# Anatomy of a nanobody interface with ribosomal protein uS15

The starting design is a nanobody (VHH) modelled against a mostly helical face of bacterial uS15, an RNA-binding protein of the small ribosomal subunit.

Target sequence: MNVSTPETIAAFQKNSNDTGSAPVQIALLTDRINNLTTHFKTHKSDRHSRHGLLKIIRKRQKQLKYLKRTDSEQYYHVIKQLGIRDK

Starting nanobody: EVQLVESGGGTVQPGGSLRLSCEVSGTFSRINYMGWDRQAPGKQRELVATIIGEDHIVYADSVKGRFAISRDKDKNTVYLEMNNLKPEDTAVYYCDVEVERPETGRPLFSWGQGTQVTVSS

The two are predicted to dock like this:
Amino acid sequence: MNVSTPETIAAFQKNSNDTGSAPVQIALLTDRINNLTTHFKTHKSDRHSRHGLLKIIRKRQKQLKYLKRTDSEQYYHVIKQLGIRDK
Amino acid sequence: EVQLVESGGGTVQPGGSLRLSCEVSGTFSRINYMGWDRQAPGKQRELVATIIGEDHIVYADSVKGRFAISRDKDKNTVYLEMNNLKPEDTAVYYCDVEVERPETGRPLFSWGQGTQVTVSS
């Protein structure tokens, strides 16, 4: 995954070693979704772009479901910070 | 196999409104995306609006604020509410979907036959 936003990681880290927790992964995936959505709007409509975006959205959904199940307080914090609609 | 039933096109005056619908039927396990493209005479087919996954909506800049896409999961139907229509919105509007086959999970793409929308004074 080619995400280049260290500030996104820092905003949701539990500590400096946290590079893979659900909040961090959700933040990174959200950043990628936003970037790809902007790119998709300004380029030709094609199914490869739609399918690529679908895969990232579904990966984020899995992380959100996991976070809601395992730490609901953090889940509500993360979706509020990132502007994600509550499931 | 999937079938698409498109409806709602027609001719309206500038500033008018139309509502397109596209019902997806057949054998599939889930819908990956559904939405609308359009093609005007002499132009390339372009995105109008699409819903990707459950609720990720993308609009072309040219229709944002005037068009609204929605869906009814119980009927597997996508709707396009088109408001404040302009002559440049004149085009054939195509419903397009991607679904997953139940046994394999492999994608199956389908396009409607298209419905004409004409905006003329």
């Amino acid at each position: 995954m080619n995400v280049s936003t260290p500030e996104t990681i820092a905003a949701f880290q539990k500590n400096s070693n946290d590079t893979g927790s659900a909040p961090v992964q959700i933040a990174l995936l959200t950043d990628r979704i936003n970037n790809l959505t902007t790119h998709f709007k300004t380029h030709k409509s094609d199914r490869h772009s739609r399918h690529g975006l679908l895969k990232i959205i579904r990966k984020r959904q899995k992380q959100l479901k996991y976070l809601k199940r395992t730490d609901s307080e953090q889940y509500y914090h993360v979706i509020k910070q990132l502007g994600i609609r509550d499931k | 196999e999937v079938q698409l039933v498109e409806s709602g096109g027609g001719t309206v005056q500038p500033g008018g409104s139309l509502r397109l619908s596209c019902e997806v039927s057949g054998t599939f396990s889930r819908i990956n995306y559904m939405g609308w493209d359009r093609q005007a005479p002499g132009k390339q087919r372009e995105l109008v609006a699409t819903i990707i996954g459950e609720d990720h909506i993308v609009y072309a800049d040219s229709v944002k604020g005037r068009f609204a896409i929605s869906r009814d999961k119980d009927k597997n139907t996508v709707y396009l509410e088109m408001n404040n229509l302009k002559p440049e919105d004149t085009a054939v509007y195509y419903c397009d979907v991607e679904v997953e086959r139940p046994e394999t999970g492999r994608p199956l793409f389908s396009w409607g036959q298209g419905t004409q929308v004409t905006v003329s004074s």

CDR2 lies on a largely hydrophobic patch formed by target Phe40, Leu53, Leu54 and Ile57. CDR1 reaches target Arg50 and Arg58, which also form salt bridges with acidic residues of the nanobody. Numbering is sequential along each chain, and residues not labelled as the target's belong to the nanobody. All structures and outcomes here are computed and would need testing by experiment.

Each trial mutates the reference, the best design so far.

## 1. Asn32→Gln and Ile52→Tyr

Asn32, in CDR1, rests on target Leu54 and hydrogen-bonds to target Arg58, while Ile52, in CDR2, contacts target Leu53, Leu54 and Ile57. With both mutated, predicted affinity decreases sharply, and the reference stands.

The variant cannot be placed reliably. Tyrosine may be too bulky for the patch, but the longer glutamine could also contribute.

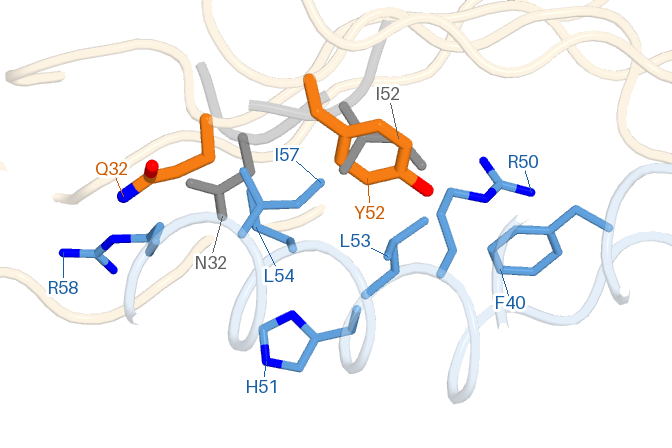
Asn32→Gln and Ile52→Tyr, with old side chains in gray, new ones in orange, and target residues including Leu54, Ile57 and Arg58 in blue. Dashes in these pictures mark polar contacts in a single prediction; the discussion ignores those that don't recur across predictions.

## 2. Tyr33→Asp and Ile52→Tyr

The same tyrosine is now paired with aspartate in place of CDR1's Tyr33, which leans on target Arg50. The variant underperforms badly in silico and is dropped.

Again no dependable pose emerges. Suspicion falls on the shared Tyr52, although neither trial isolates it.

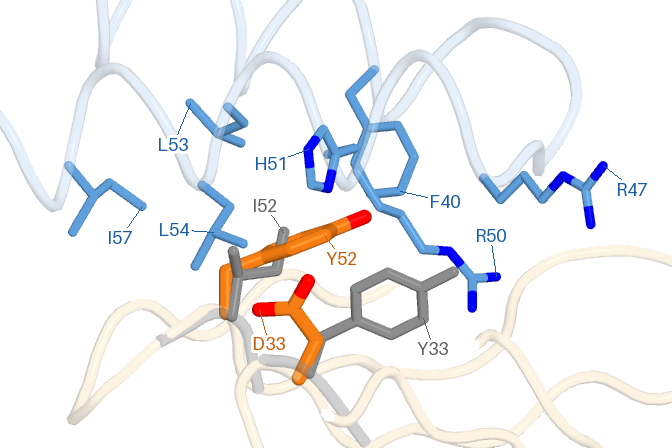
Tyr33→Asp and Ile52→Tyr, overlaid on the earlier design's pose, near target Arg50, Leu53 and Ile57.

## 3. Ile52→Leu and His56→Ala

Ile52 becomes its isomer, and alanine replaces CDR2's His56, which hydrogen-bonds to target Thr37 and touches target Leu53 and Ile57. The modelled interface deteriorates, so the pair is discarded.

Leu52 meets target Arg50, Leu53 and Ile57, while Ala56 retains only target Ile57. Lost contact at position 56 is a plausible cause.

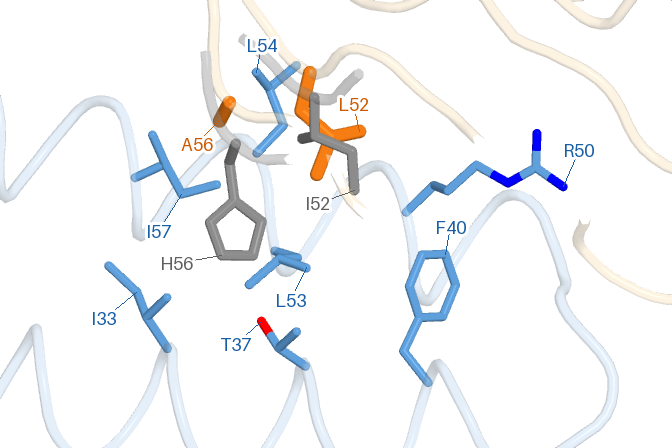
Ile52→Leu and His56→Ala beside target Thr37, Leu53 and Ile57.

## 4. Asp55→Gln and His56→Phe

His56 trades its polar ring for a nonpolar one, and neighbouring Asp55, which grazes target Arg85, loses its charge. Predicted affinity is essentially unchanged, and the reference stays.

Gln55 brushes target Lys87, and Phe56 lies against target Ile33 and Ile57. Hydrophobic contact may compensate for the missing hydrogen bond.

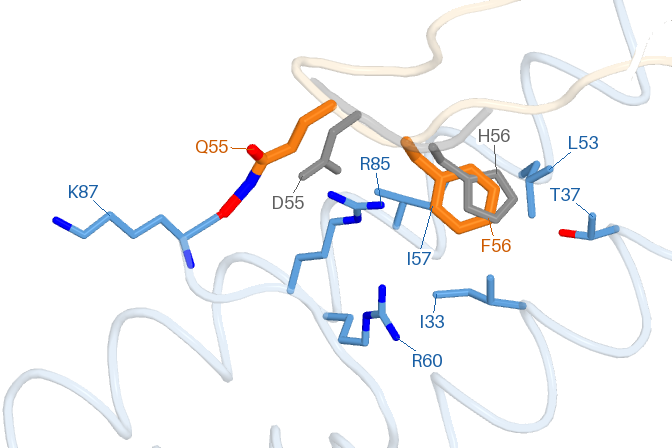
Asp55→Gln and His56→Phe with target Ile33, Ile57, Arg85 and Lys87.

## 5. Ile52→Thr

Threonine replaces the isoleucine seated on target Leu53, Leu54 and Ile57. By the model, this variant is far less likely to bind, and it is set aside.

Its placement is uncertain. Threonine keeps the branched shape but is smaller and polar, suggesting that the patch needs a fuller aliphatic side chain.

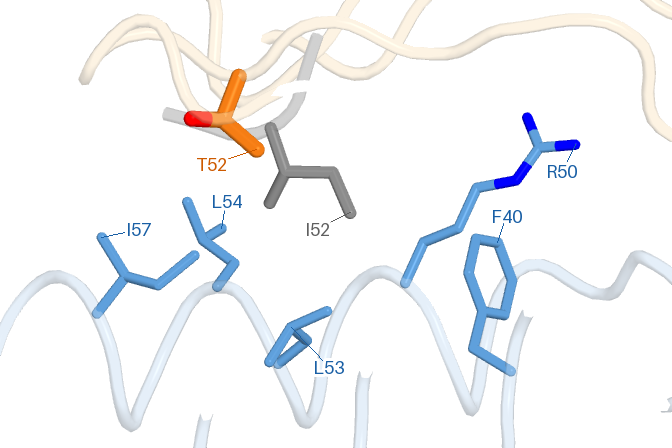
Ile52→Thr, overlaid on the earlier design's pose, facing target Leu53, Leu54 and Ile57.

## 6. Tyr33→Met and His56→Phe

Methionine replaces the tyrosine against target Arg50, and phenylalanine again replaces the histidine bonded to target Thr37. The pair outperforms the starting design in silico and becomes the reference.

Met33 touches target Phe40 and Arg50, Phe56 contacts target Ile33 and Ile57, and Ile52 also reaches target Phe40. Framework Asp37 switches its salt bridge from target Arg50 to target Lys44, which gains a hydrogen bond from Thr50. Asp96 loses its bridge to target Arg50, and Lys64 no longer sits near the like-charged target Lys41. Since Phe56 brings no evident gain in trial 4, flexible Met33 may drive the change, though it is not tested alone.

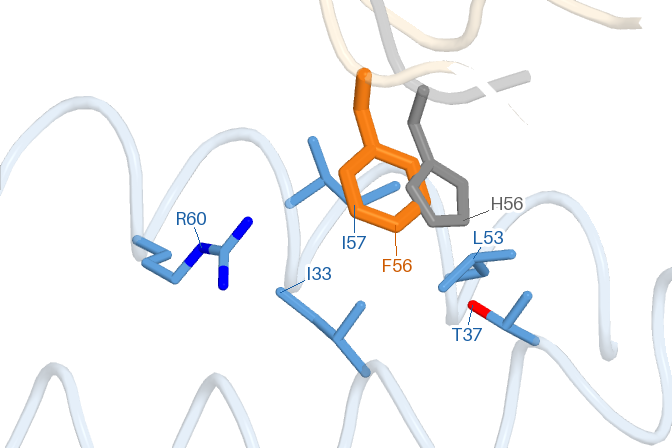
His56→Phe among target Ile33, Thr37 and Ile57.

## 7. Asp55→Asn and Glu100→Asp

Asp55 only skims target Gln61, Arg85 and Lys87, whereas Glu100, in CDR3, forms a salt bridge with target Arg58. The double mutant is about level by the score and is not adopted.

The shorter Asp100 has no lasting partner, but Asn55 contacts target Lys87 and Glu54 pairs with target Lys65. Gains and losses may cancel.

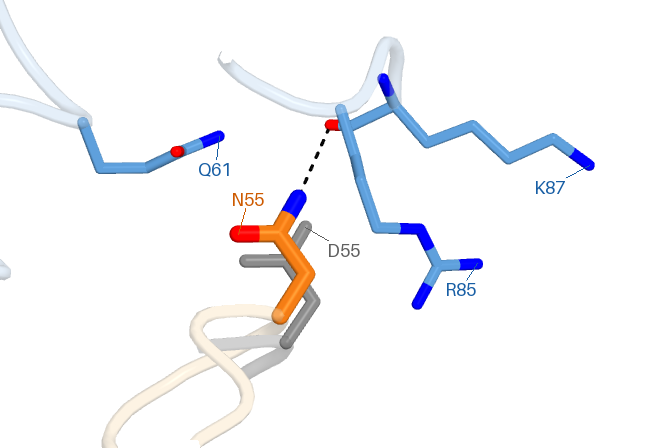
Asp55→Asn near target Gln61, Arg85 and Lys87.

## 8. Met33→Gln

Met33, against target Phe40 and Arg50, gives way to a polar residue of similar length. Predicted affinity decreases, and methionine stays.

Gln33 keeps only target Arg50. Ile52 leaves target Phe40, Thr50 releases target Lys44, and Asp37 returns to target Arg50. Despite a new bridge from Asp55 to target Lys87, much of trial 6 is undone, suggesting that nonpolar methionine supports that arrangement.

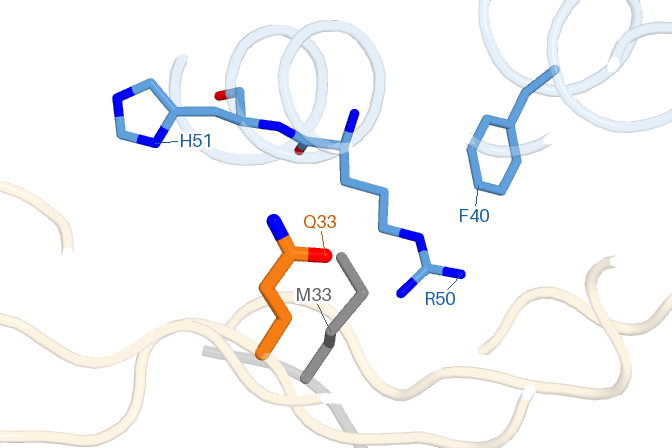
Met33→Gln beside target Phe40, Arg50 and His51.

## 9. Phe56→Ser and Tyr59→Gln

Phe56 covers target Ile33 and Ile57, while Tyr59, also in CDR2, scarcely reaches target Lys41. On mutating both, the modelled interface deteriorates severely, and neither change is kept.

Ser56 loses target Ile33, and Gln59 remains marginal. As with alanine, a small residue at position 56 probably leaves hydrophobic surface uncovered, though Gln59 may share the blame.

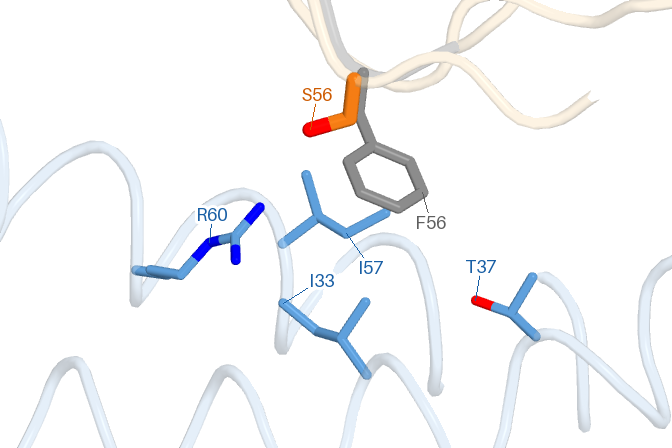
Phe56→Ser facing target Ile33, Thr37 and Ile57.

## 10. Phe109→Asp

In the reference, CDR3's Phe109 makes only glancing contact with target Arg50. With aspartate there, predicted affinity increases, giving a new reference.

Asp109 forms salt bridges with target Arg47 and Arg50, and Glu98 settles against target His51. Charge complementarity is the likely reason, since a carboxylate can engage both arginines.

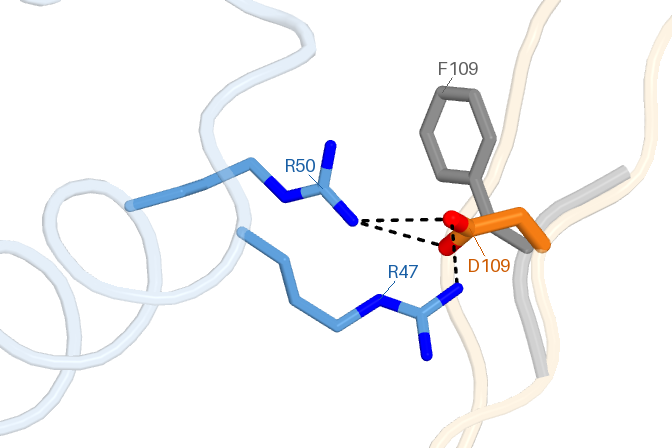
Phe109→Asp with target Arg47 and Arg50.

## 11. Asp96→Trp

A large aromatic group replaces CDR3's Asp96, now salt-bridged to target Lys44. The variant performs comparably in silico, and the reference is retained.

Trp96 lies along target Lys44 and Arg50. Met33 shifts from target Phe40 to target Leu54, and Thr50 loses its bond to target Lys44. Added packing may offset the lost polar interactions.

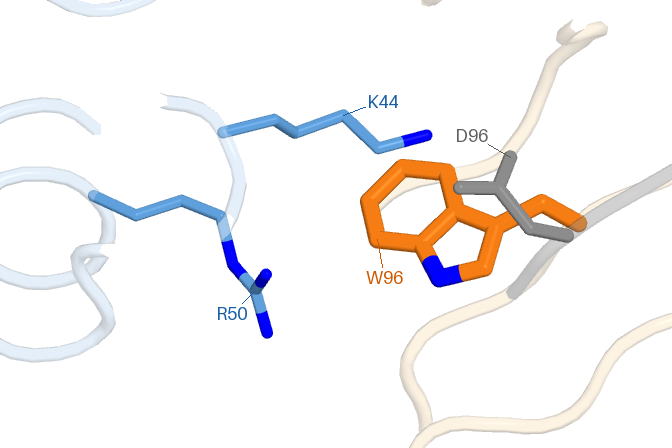
Asp96→Trp beside target Lys44 and Arg50.

## 12. Pro107→Met

Pro107, in CDR3, rests on target Arg47 and His51. Methionine leaves predicted affinity about the same and is not carried forward.

Met107 keeps only target His51, so the proline's other contact appears dispensable.

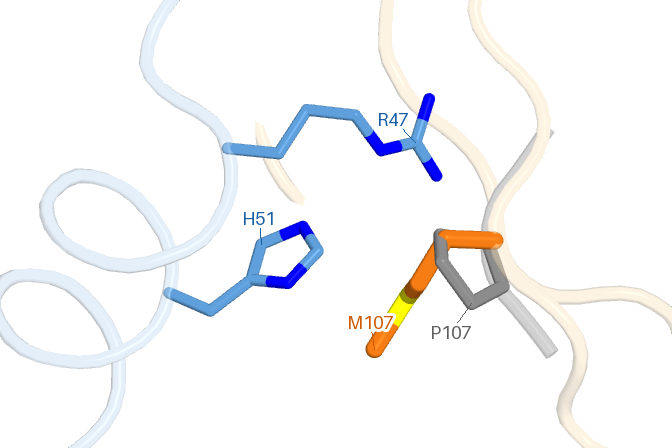
Pro107→Met near target Arg47 and His51.

## 13. Phe56→Met and Asp109→Ala

These mutations replace the ring on target Ile33 and Ile57 and the carboxylate bridging target Arg47 and Arg50. The result is far inferior by the score and is rejected.

Met56 still contacts both isoleucines and adds target Thr37, but Ala109 merely grazes target Arg47. Met33 loses target Phe40, and Thr50 its bond to target Lys44. The missing salt bridges are the likeliest cause, although a cost from Met56 cannot be excluded.

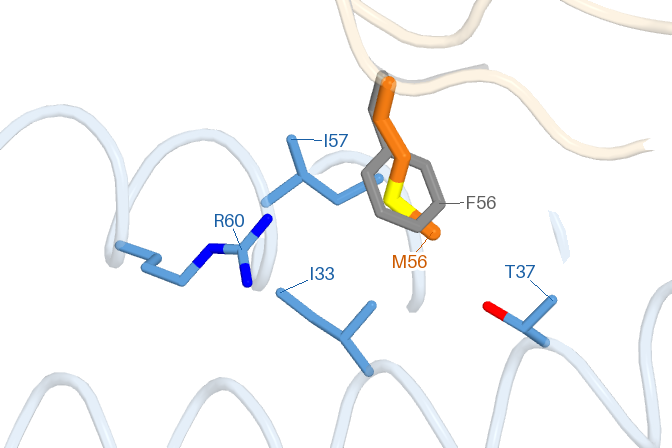
Phe56→Met among target Ile33, Thr37 and Ile57.

## 14. Ile31→Val and Phe56→Leu

CDR1's Ile31 lightly touches target Arg58, and Phe56 sits on the two target isoleucines. By the model, the double mutant is about as likely to bind as the reference, which stays.

Both new residues keep their predecessors' partners. Glu54 gains a bridge to target Arg58, while Ile52 loses target Leu54. Position 56 may therefore need bulk more than aromaticity.

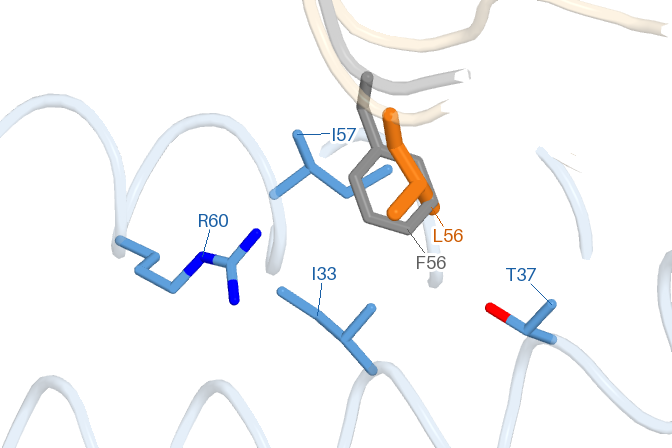
Phe56→Leu with target Ile33, Thr37 and Ile57.

## 15. Glu54→Asp

Glu54, in CDR2, makes faint contact with target Lys65 and Lys87. When it is shortened, the modelled interface holds steady, and the reference is unchanged.

Asp54 finds no consistent partner, as might be expected of a peripheral position.

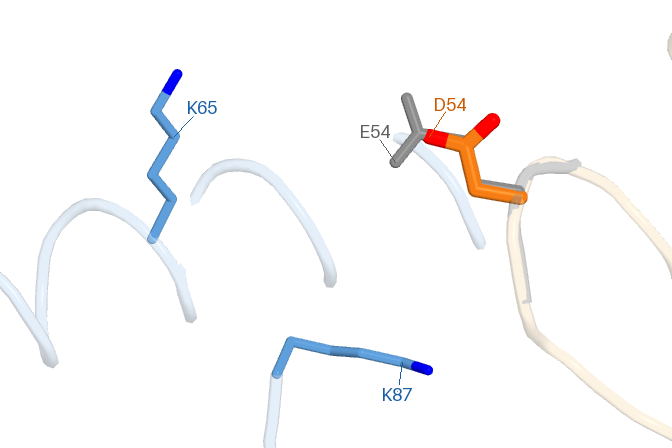
Glu54→Asp near target Lys65 and Lys87.

## 16. Ile52→Leu and Asp109→Glu

Ile52 contacts target Phe40, Leu53, Leu54 and Ile57, and Asp109 bridges target Arg47 and Arg50. The variant is superior by the score, and both mutations are kept.

Leu52 retains all but target Leu54, Glu109 preserves both bridges, and Met33 loses target Phe40. These contacts do not explain the gain, and neither mutation can be credited alone.

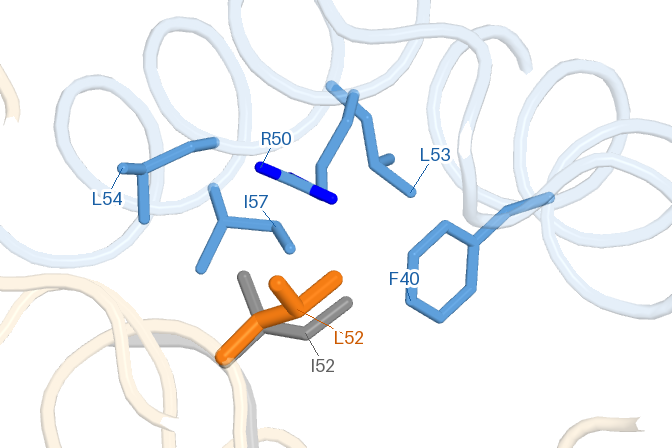
Ile52→Leu facing target Phe40, Leu53, Leu54 and Ile57.

## The resulting design and what the target favours

The best design overall comes from trial 16 and carries Tyr33→Met, Ile52→Leu, His56→Phe and Phe109→Glu. It far outperforms the starting nanobody in silico, with a confidently predicted interface.

Final nanobody: EVQLVESGGGTVQPGGSLRLSCEVSGTFSRINMMGWDRQAPGKQRELVATILGEDFIVYADSVKGRFAISRDKDKNTVYLEMNNLKPEDTAVYYCDVEVERPETGRPLESWGQGTQVTVSS

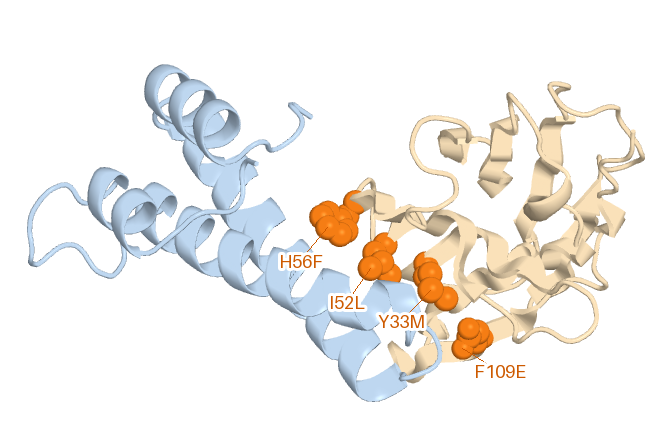
The final complex, with the target in pale blue, the nanobody in pale orange and side chains that differ from the start as orange spheres.

The predictions favour a hydrophobic centre bordered by acidic residues. Position 52 suits leucine or isoleucine against target Phe40, Leu53 and Ile57. Position 56 suits a sizeable residue such as phenylalanine or leucine against target Ile33 and Ile57. Methionine is preferred at position 33, where it ends up alongside target Lys44 and Arg50.

At the border, the clearest preference is for aspartate or glutamate at position 109, facing target Arg47 and Arg50. In the final model, Asp37 and Asp96 also pair with target Lys44, Asp61 with target Lys41, Glu98 with target Arg50, and Glu100 with target Arg58. Not every bridge appears essential, since positions 96 and 100 tolerate the mutations tried, as do 31, 54, 55 and 107.

The predictions argue against threonine at 52 and glutamine at 33. On the less direct evidence of paired mutations, they also disfavour tyrosine at 52, small residues at 56 and removal of the negative charge at 109.